The target is a thioredoxin family protein from Actinomycetes: MTATVQFDVFTSAFCGACTRTRAVLARAAEYIPGSTVVEHPIETEPDLAESLGIASTPTVIVRDSTGAEALRLTGVPNVHHVLAAGVRVLEQAPPHVPSP

The starting antibody Fv, numbered sequentially along its heavy (H:) and light (L:) chains: VH: DVQLQESGPSLVKPSQTLSLTCSVTGDTRRLSAWSWIRKFPGNRLEYMGYVFYMIYTAYNPSLKSRISITRDTSKNQYYLDLNSVTTEDTATYYCANFRGQYWGQGTLVTVSA VL: DIVLTQSPATLSVTPGNSVSLSCRASQSVGNEFHWYQQKSHESPRLLIKYASTRVSGIPSRFSGSGSGTDFTLSINSVETEDFGMYFCQQSFDANRTFGGGTKLEIK

Folding the sequences together gives this model.
């Protein structure tokens, strides 16, 4: 498993939607070996949030193995949404044709 | 190039289990997702469900009590089992990758007494 | 389930003319929306992904538009190889339903 997917979740304090999103990301990550979830509270990282144009919380930025943003999810995702985002990132790389 | 091919019986009797295999060549990514779709007479497409990686599945609710989609990564194959079939399950069955870029040729399965 | 309603069911056109096919979702799907073509005796072919992104190798006469609940596939200057069935699909829900299809046929 050499491909990677990173989920950068932007959150705010006292945010029930952020709590639900955090839980969904934790569940989805169990199905995506090698994925990472990194939380970015906008209160402690306001310059990062501004530079990325974060307009609402929660927002999940989905990044490929180079660190480039492939897409973003706004609102509370379900597990299907997160898994689908992961597949989309993996399809940016060409299919691997290895020997077993 | 990625290629998908369905295999299995073309005729199944009512109440039996329909079992199909999708063989994938040219794509051995373990972190991938694969779907089954069927086309009924009259050109109606129905999404049946998908399997993600090893064990996560999601199914069409109308089939949930009868369907199972599984994967064998060592053979690079994934499978459809549809239990308790009726003549209404007569359709052309396709396997496809999750995002629909690659499809098998389709296999017609007739359910008939 | 998210129901996709395609209209018209059949569209007759003379080659060279332009057409638009409509698909309406019963609830918002954002841009999680795709168009497929299926000709006789062939498997479905993905034309447009994410509402408006043409798949590599698909002729530029095909374009998609819309978001949320109302989506349109446009074919400028229909060619004889374009006749067949067209299906919309949403991928917002895990049950990734298809529309009922529009048959594009020669007038």
């Amino acid at each position: 498993m050499t491909a990677t997917v990173q989920f950068d979740v932007f959150t705010s304090a006292f945010c029930g939607a952020c709590t639900r999103t955090r839980a969904v990301l934790a569940r989805a990550a169990e199905y995506i070996p090698g994925s990472t979830v990194v939380e970015h509270p906008i209160e402690t990282e306001p310059d990062l949030a501004e530079s990325l144009g974060i307009a609402s919380t929660p927002t999940v930025i989905v990044r490929d193995s180079t660190g480039a943003e492939a897409l973003r999810l706004t609102g509370v995702p379900n597990v299907h949404h997160v898994l689908a985002a992961g597949v989309r990132v993996l399809e940016q790389a060409p299919p691997h044709v290895p020997s077993p | 190039d990625v290629q998908l091919q369905e295999s299995g019986p073309s005729l199944v009797k009512p109440s039996q289990t329909l079992s199909l295999t999708c063989s994938v060549t040219g794509d051995t990514r373990r972190l991938s997702a694969w779907s089954w779709i069927r086309k009924f007479p009259g050109n109606r497409l129905e999404y049946m469900g998908y399997v993600f990686y090893m064990i996560y599945t999601a199914y069409n609710p109308s089939l949930k009590s009868r369907i199972s989609i599984t994967r064998d990564t060592s053979k690079n194959q994934y499978y459809l089992d549809l239990n308790s079939v009726t003549t209404e399950d007569t359709a052309t069955y396709y396997c496809a990758n999750f995002r629909g870029q690659y499809w098998g040729q389709g296999t017609l399965v007739t359910v008939s007494a | 389930d998210i129901v996709l309603t395609q209209s018209p069911a059949t569209l007759s056109v003379t080659p060279g003319n332009s057409v638009s096919l409509s698909c309406r979702a019963s609830q918002s799907v954002g841009n999680e929306f795709h168009w497929y073509q299926q000709k006789s005796h062939e498997s479905p072919r993905l034309l447009i992904k994410y509402a408006s992104t043409r798949v590599s190798g698909i002729p530029s006469r095909f374009s998609g538009s819309g978001s949320g609940t109302d989506f349109t596939l446009s074919i400028n200057s229909v060619e004889t190889e374009d006749f067949g069935m067209y299906f919309c699909q949403q991928s917002f829900d895990a049950n990734r339903t298809f529309g009922g299809g529009t048959k594009l046929e020669i007038k």

All structures and binding changes described here are computed predictions, not experimental observations.

Candidate 1 is H:p.Leu31Gly/L:p.Tyr50Met. In the template, meaning the best design so far, H:Leu31 rests against target Pro33 and Leu90, and L:Tyr50 against target Arg88. What is the predicted verdict on binding?

Result: Unfavorable, with far weaker predicted binding. No reliable pose emerges, so the cause is uncertain, though glycine plausibly leaves a hydrophobic patch uncovered. The template stays.

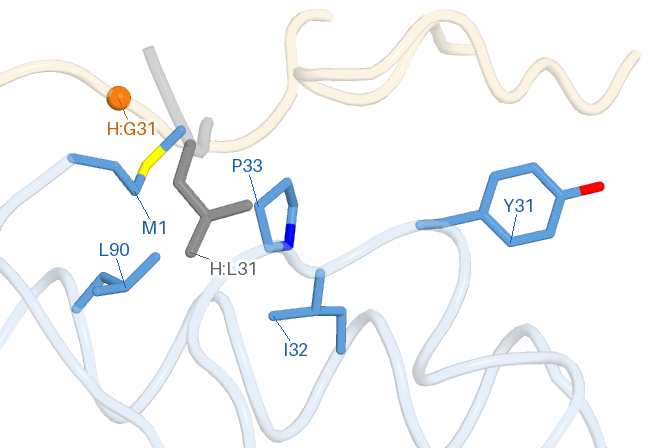
H:p.Leu31Gly overlaid on the template's pose, with the old side chain gray, the new residue orange and target residues, including Pro33 and Leu90, blue. In every panel, a dashed line is a polar contact in that particular model; the text goes by what most predictions agree on, which may be fewer bonds.

Candidate 2 is H:p.Arg30Gln/H:p.Phe52Trp. H:Arg30 has no stable contact, while H:Phe52 nestles among target Tyr31, Ile32, Leu83 and Val87. Does this cost any predicted binding?

Result: Yes, much predicted binding is lost, and the template stands. The candidate cannot be placed with confidence. Tryptophan may be too bulky for the space phenylalanine fills.

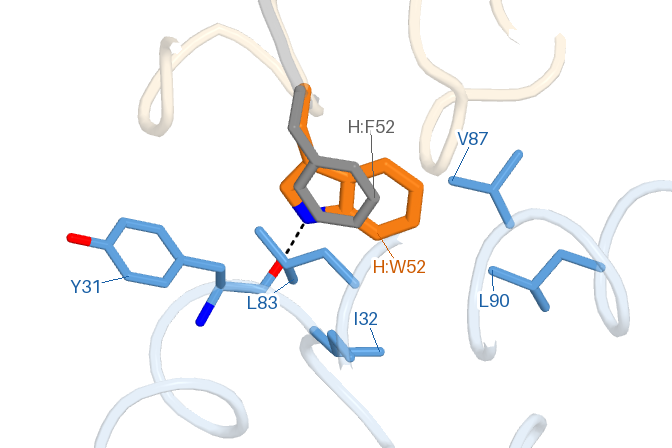
H:p.Phe52Trp beside target Tyr31, Ile32, Leu83 and Val87.

Candidate 3 is H:p.Leu31Phe/H:p.Tyr56Arg. H:Leu31 touches target Pro33 and Leu90, and H:Tyr56 covers target Tyr31, Val79 and Leu83. What would you expect this to do to binding, if anything?

Result: It is expected to weaken it greatly, so the template is kept. The pose is uncertain, but putting a charged arginine on a largely nonpolar patch is a likely penalty.

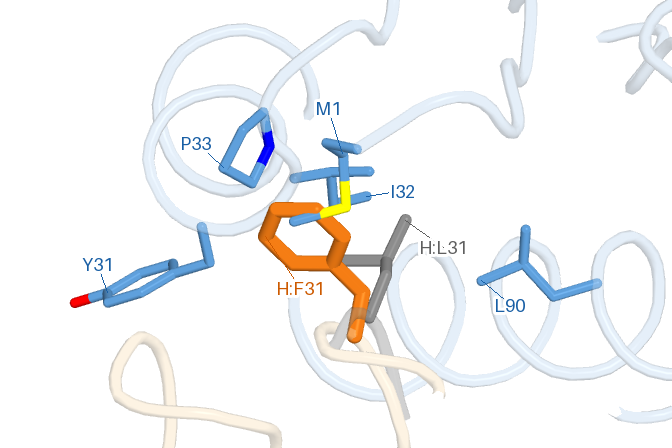
H:p.Leu31Phe overlaid on the template's pose, near target Pro33 and Leu90.

Candidate 4 is H:p.Arg29Asn/H:p.Ala33Arg. H:Arg29 hydrogen-bonds to the backbone of target Leu90 and touches Pro95, while H:Ala33 grazes target Val87. Judge this candidate: does predicted binding drop?

Result: Yes, it drops steeply in the prediction, and the template stays. No dependable pose is found. Asparagine may be too short for the hydrogen bond, or arginine too large for alanine's place.

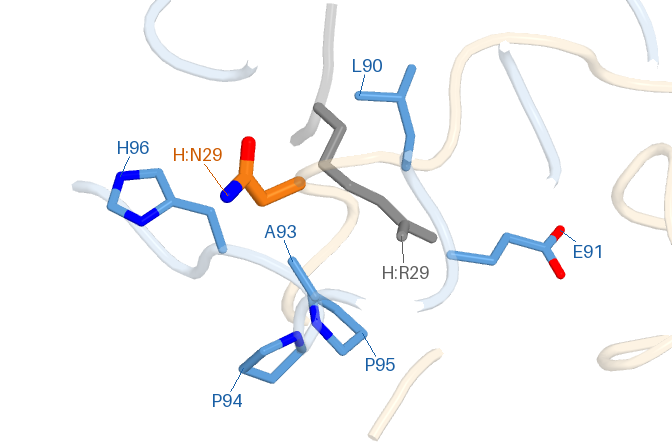
H:p.Arg29Asn overlaid on the template's pose, near target Leu90 and Pro95.

Candidate 5 is H:p.Ser32Leu/L:p.Asn31Asp. Neither original residue touches the target consistently. True or false: this candidate is predicted to bind less well than the template.

Result: False; it is predicted to bind far better and becomes the template. H:Leu32 meets target Pro33, Val87 and Leu90, and L:Asp31 forms a salt bridge with target Arg88. The pose shifts, L:Glu32 also pairs with Arg88, and H:Val2, H:Asp27 and H:Arg29 leave target Pro95. Both hydrophobic burial and charge pairing probably help, though their shares cannot be separated.

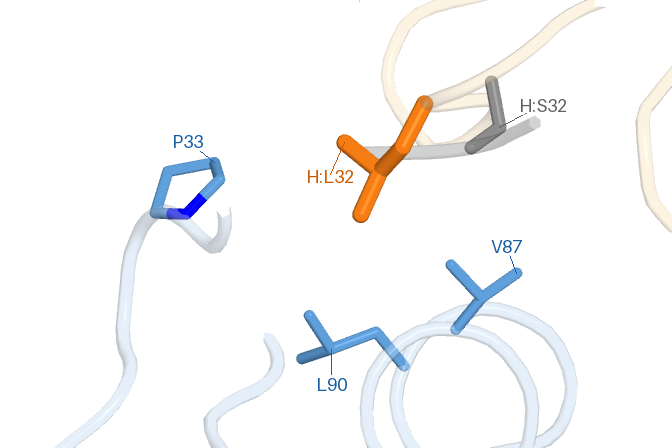
H:p.Ser32Leu with target Pro33, Val87 and Leu90.

Candidate 6 is H:p.Met54Gln/L:p.Phe92Tyr. H:Met54 touches target Tyr31, and L:Phe92 lies against target His81, also hydrogen-bonding to it through its own backbone. Is binding predicted to strengthen or weaken?

Result: Neither; predicted binding stays about the same, and the template is retained. L:Tyr92 keeps both interactions, while H:Gln54 loses its contact. This suggests that the added hydroxyl is tolerated and the methionine contributes little.

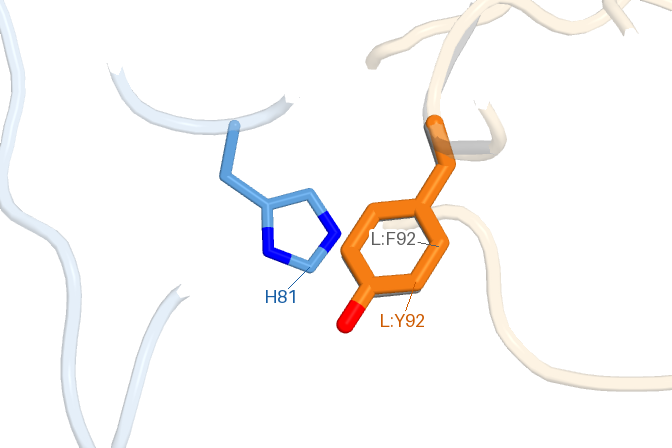
L:p.Phe92Tyr next to target His81.

Candidate 7 is H:p.Arg30Asn/H:p.Phe52Pro. H:Arg30 now hydrogen-bonds to the backbone of target Leu90 and touches Ala93. H:Phe52 contacts target Tyr31, Leu83 and Val87. What is the predicted verdict?

Result: Unfavorable, with much weaker computed binding, so the template stays. H:Asn30 touches target Glu91 and bonds to its backbone, but H:Pro52 makes no lasting contact and H:Leu32 loses target Val87. Removing the aromatic ring from the hydrophobic patch is probably the larger cost.

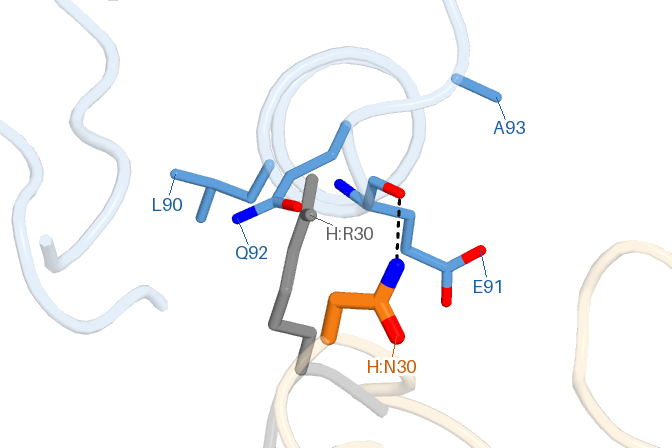
H:p.Arg30Asn beside target Leu90, Glu91 and Ala93.

Candidate 8 is L:p.Tyr50His/L:p.Ala94Ile. L:Tyr50 leans on target Arg88, and L:Ala94 on target His80. Is there any cost in predicted binding?

Result: Yes, predicted binding is lost, and the template holds. Both new residues keep the same partners, so the contacts do not explain the decline.

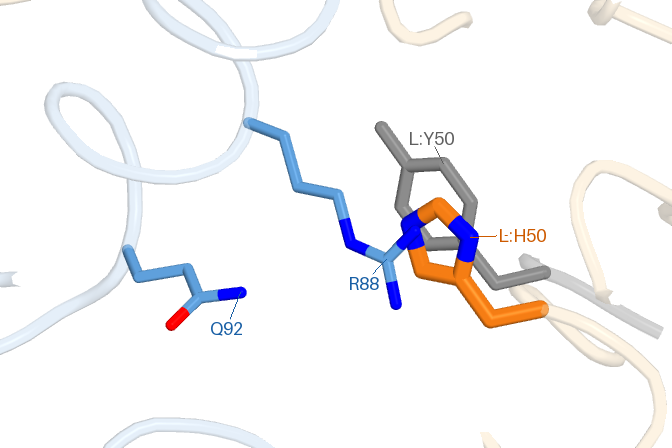
L:p.Tyr50His with target Arg88 and Gln92.

Candidate 9 is H:p.Tyr53Gly/H:p.Gln101Glu. H:Tyr53 sits against target Pro33, and H:Gln101 only brushes target Glu91. What effect on binding would you expect?

Result: Binding is expected to strengthen, and this becomes the template. H:Gly53 gives up the contact, and H:Glu101 puts a negative charge near the negative target Glu91. Neither change accounts for the gain. Glycine might let the loop settle more comfortably, but that is conjecture.

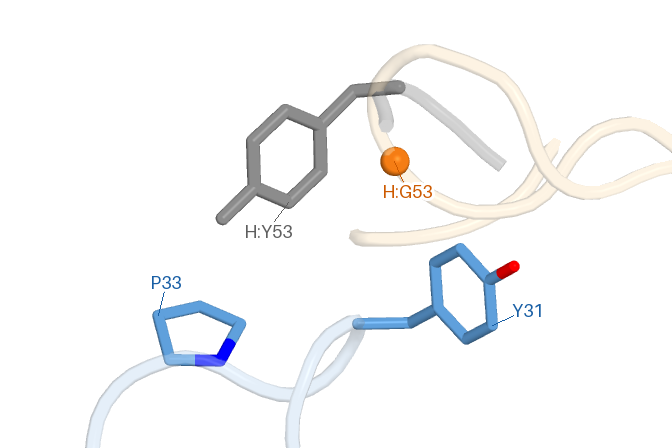
H:p.Tyr53Gly near target Tyr31 and Pro33.

Candidate 10 is H:p.Leu32Met/H:p.Tyr50Pro. H:Leu32 touches target Pro33, Val87 and Leu90, and its backbone hydrogen-bonds to Glu91. H:Tyr50 presses against target His80 and hydrogen-bonds to it. Judge this pair: does predicted binding fall?

Result: Yes, modelled binding falls sharply, and the template stays. H:Met32 keeps only Leu90 and the backbone bond, and H:Pro50 lets go of His80. H:Phe52 loses target Tyr31 and Ile32, and H:Ile55 loses Tyr31, although H:Ala33 gains target Val87 and H:Met54 gains Tyr31. Proline likely both removes an anchor and disturbs the neighboring loop.

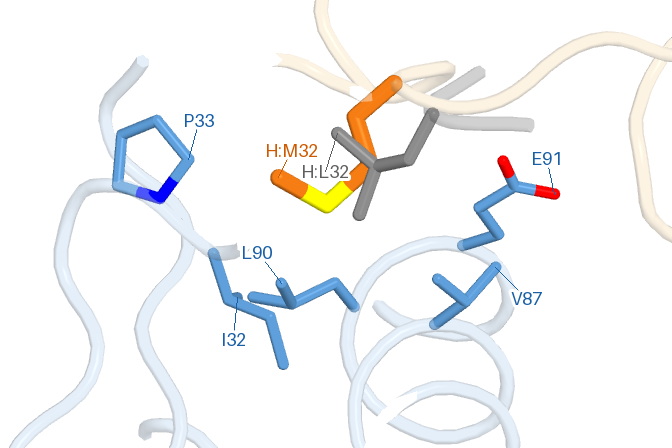
H:p.Leu32Met among target Pro33, Val87, Leu90 and Glu91.

Candidate 11 is H:p.Tyr50Asn/L:p.Tyr50Glu. H:Tyr50 holds target His80 by packing and a hydrogen bond, and L:Tyr50 lies along target Arg88. True or false: predicted binding falls below the template's.

Result: True, it is predicted to bind far less well, and the template remains. L:Glu50 adds a salt bridge to Arg88, and H:Asn97 a hydrogen bond to target Glu91. However, H:Asn50 loses His80 and H:Phe52 loses target Tyr31 and Ile32. H:Arg99 also gives up its bond to Glu91's backbone and meets the like-charged Arg88. A second large loss without H:Tyr50 suggests that this ring matters more than an extra charge pair.

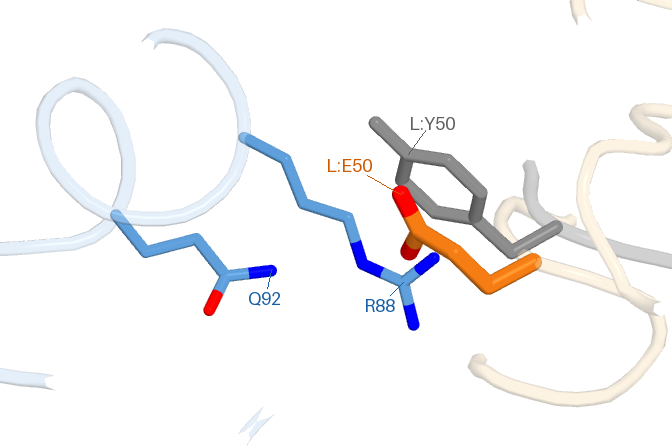
L:p.Tyr50Glu with target Arg88 and Gln92.

Candidate 12 is L:p.Asp31Thr/L:p.Glu32Asp. Both original residues form salt bridges with target Arg88. Are these replacements predicted to strengthen or weaken binding?

Result: They are predicted to weaken it, so the template is unchanged. Both bridges vanish, although H:Arg30 gains contact with target Glu91 and a bond to its backbone. Threonine lacks the charge, and aspartate, one carbon shorter than glutamate, probably lacks the reach.

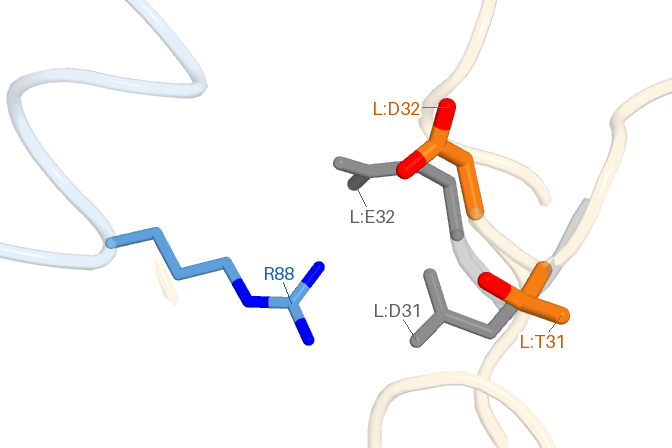
L:p.Asp31Thr/L:p.Glu32Asp beside target Arg88.

Candidate 13 is H:p.Leu31Arg/H:p.Ile55Thr. H:Leu31 now rests on target Glu91, and H:Ile55 on target Tyr31. What verdict does the prediction give?

Result: Favorable, with stronger predicted binding, making this the template. H:Arg31 stays against Glu91, and H:Thr55 only skims Tyr31. H:Arg30 loses target Pro94 and its bond to the Gln92 backbone, and H:Leu32 loses target Leu90. A positive side chain plausibly suits the acidic Glu91 better than leucine does, though no salt bridge appears and neither replacement is tested alone.

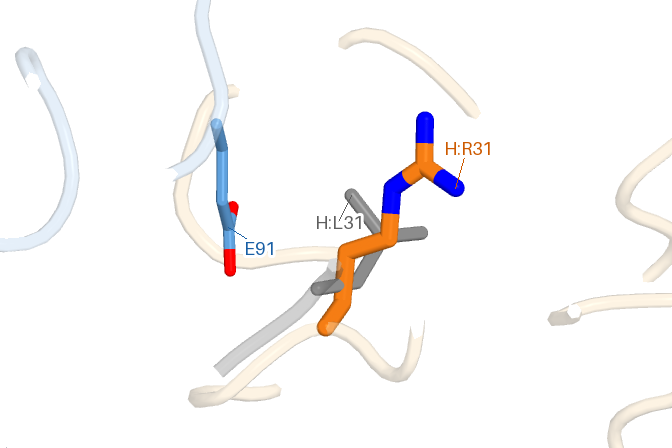
H:p.Leu31Arg next to target Glu91.

Candidate 14 is H:p.Leu32Asp/L:p.Tyr50Asn. H:Leu32 touches target Pro33 and bonds through its backbone to Glu91, while L:Tyr50 contacts target Arg88. Does this pair cost anything in predicted binding?

Result: Yes, the predicted loss is large, and the template stays. H:Asp32 loses both interactions and sits close to Glu91, which probably repels it. The smaller L:Asn50 scarcely reaches Arg88.

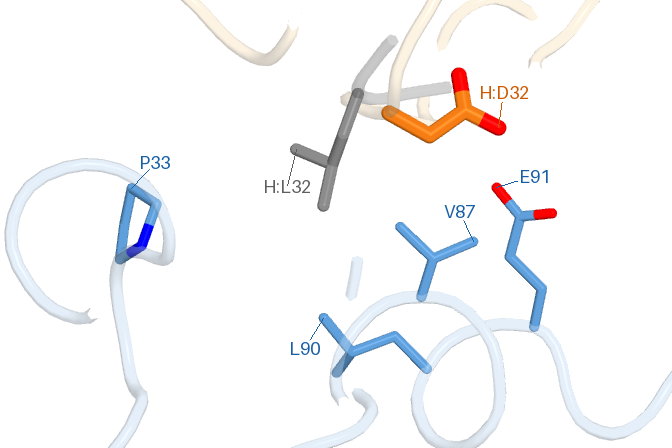
H:p.Leu32Asp among target Pro33, Val87, Leu90 and Glu91.

Candidate 15 is L:p.Ser91Tyr/L:p.Phe92Leu. The backbones of L:Ser91 and L:Phe92 hydrogen-bond to target His80 and His81 respectively, and the phenyl ring also rests on His81. What would you expect to happen to binding?

Result: It is expected to weaken, so the template is kept. Both backbone bonds survive, but L:Leu92 no longer lies against His81. Since tyrosine keeps that contact in candidate 6, an aromatic ring seems preferred, though the bulk of L:Tyr91 may also contribute.

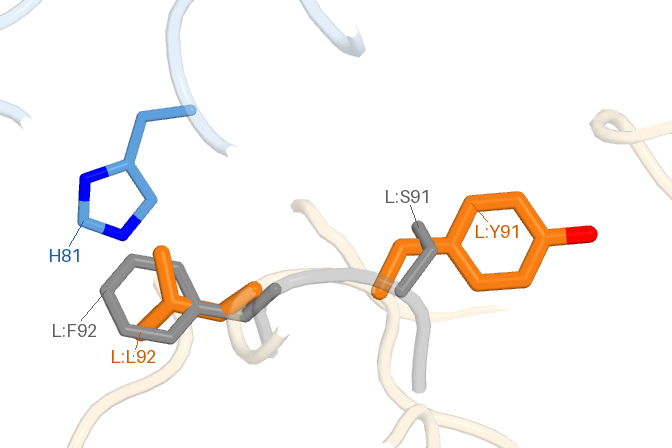
L:p.Ser91Tyr/L:p.Phe92Leu near target His81.

The best design overall is candidate 13, predicted to bind far better than the start and with a confidently modelled interface. It carries H:p.Leu31Arg/H:p.Ser32Leu/H:p.Tyr53Gly/H:p.Ile55Thr/H:p.Gln101Glu/L:p.Asn31Asp, giving this sequence: VH: DVQLQESGPSLVKPSQTLSLTCSVTGDTRRRLAWSWIRKFPGNRLEYMGYVFGMTYTAYNPSLKSRISITRDTSKNQYYLDLNSVTTEDTATYYCANFRGEYWGQGTLVTVSA VL: DIVLTQSPATLSVTPGNSVSLSCRASQSVGDEFHWYQQKSHESPRLLIKYASTRVSGIPSRFSGSGSGTDFTLSINSVETEDFGMYFCQQSFDANRTFGGGTKLEIK

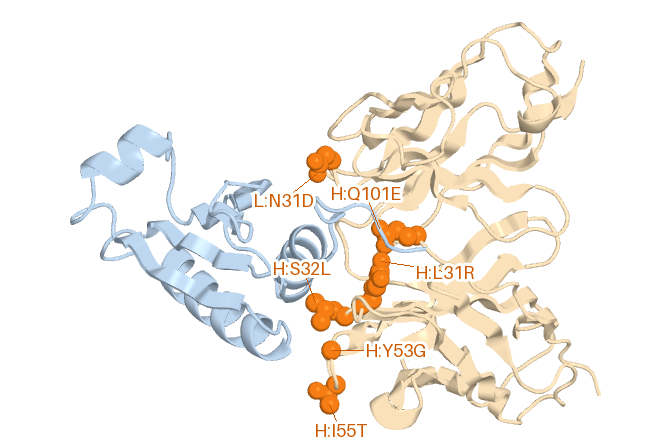
The final complex, with the target pale blue, the binder pale orange and side chains that differ from the start as orange spheres.

Because every candidate changes two residues, preferences at single positions are inferences. The predictions favor aromatic side chains on the target's nonpolar helical surface around Tyr31, Leu83 and Val87, supplied by H:Phe52, H:Tyr56 and the untested H:Phe98, along with leucine at H:32 against target Pro33. At the target's histidines, they favor H:Tyr50 on His80 and an aromatic ring at L:92 on His81, supported by light-chain backbone hydrogen bonds. Target Arg88 is best met by L:Asp31, L:Glu32 and the ring of L:Tyr50, and target Glu91 by arginines at H:31 and H:99. Smaller residues are acceptable at H:53 and H:55.

The predictions disfavor aspartate at H:32, arginine at H:33 or H:56, tryptophan or proline at H:52, the loss of either chain's Tyr50, and shortening or neutralizing the acids that reach target Arg88.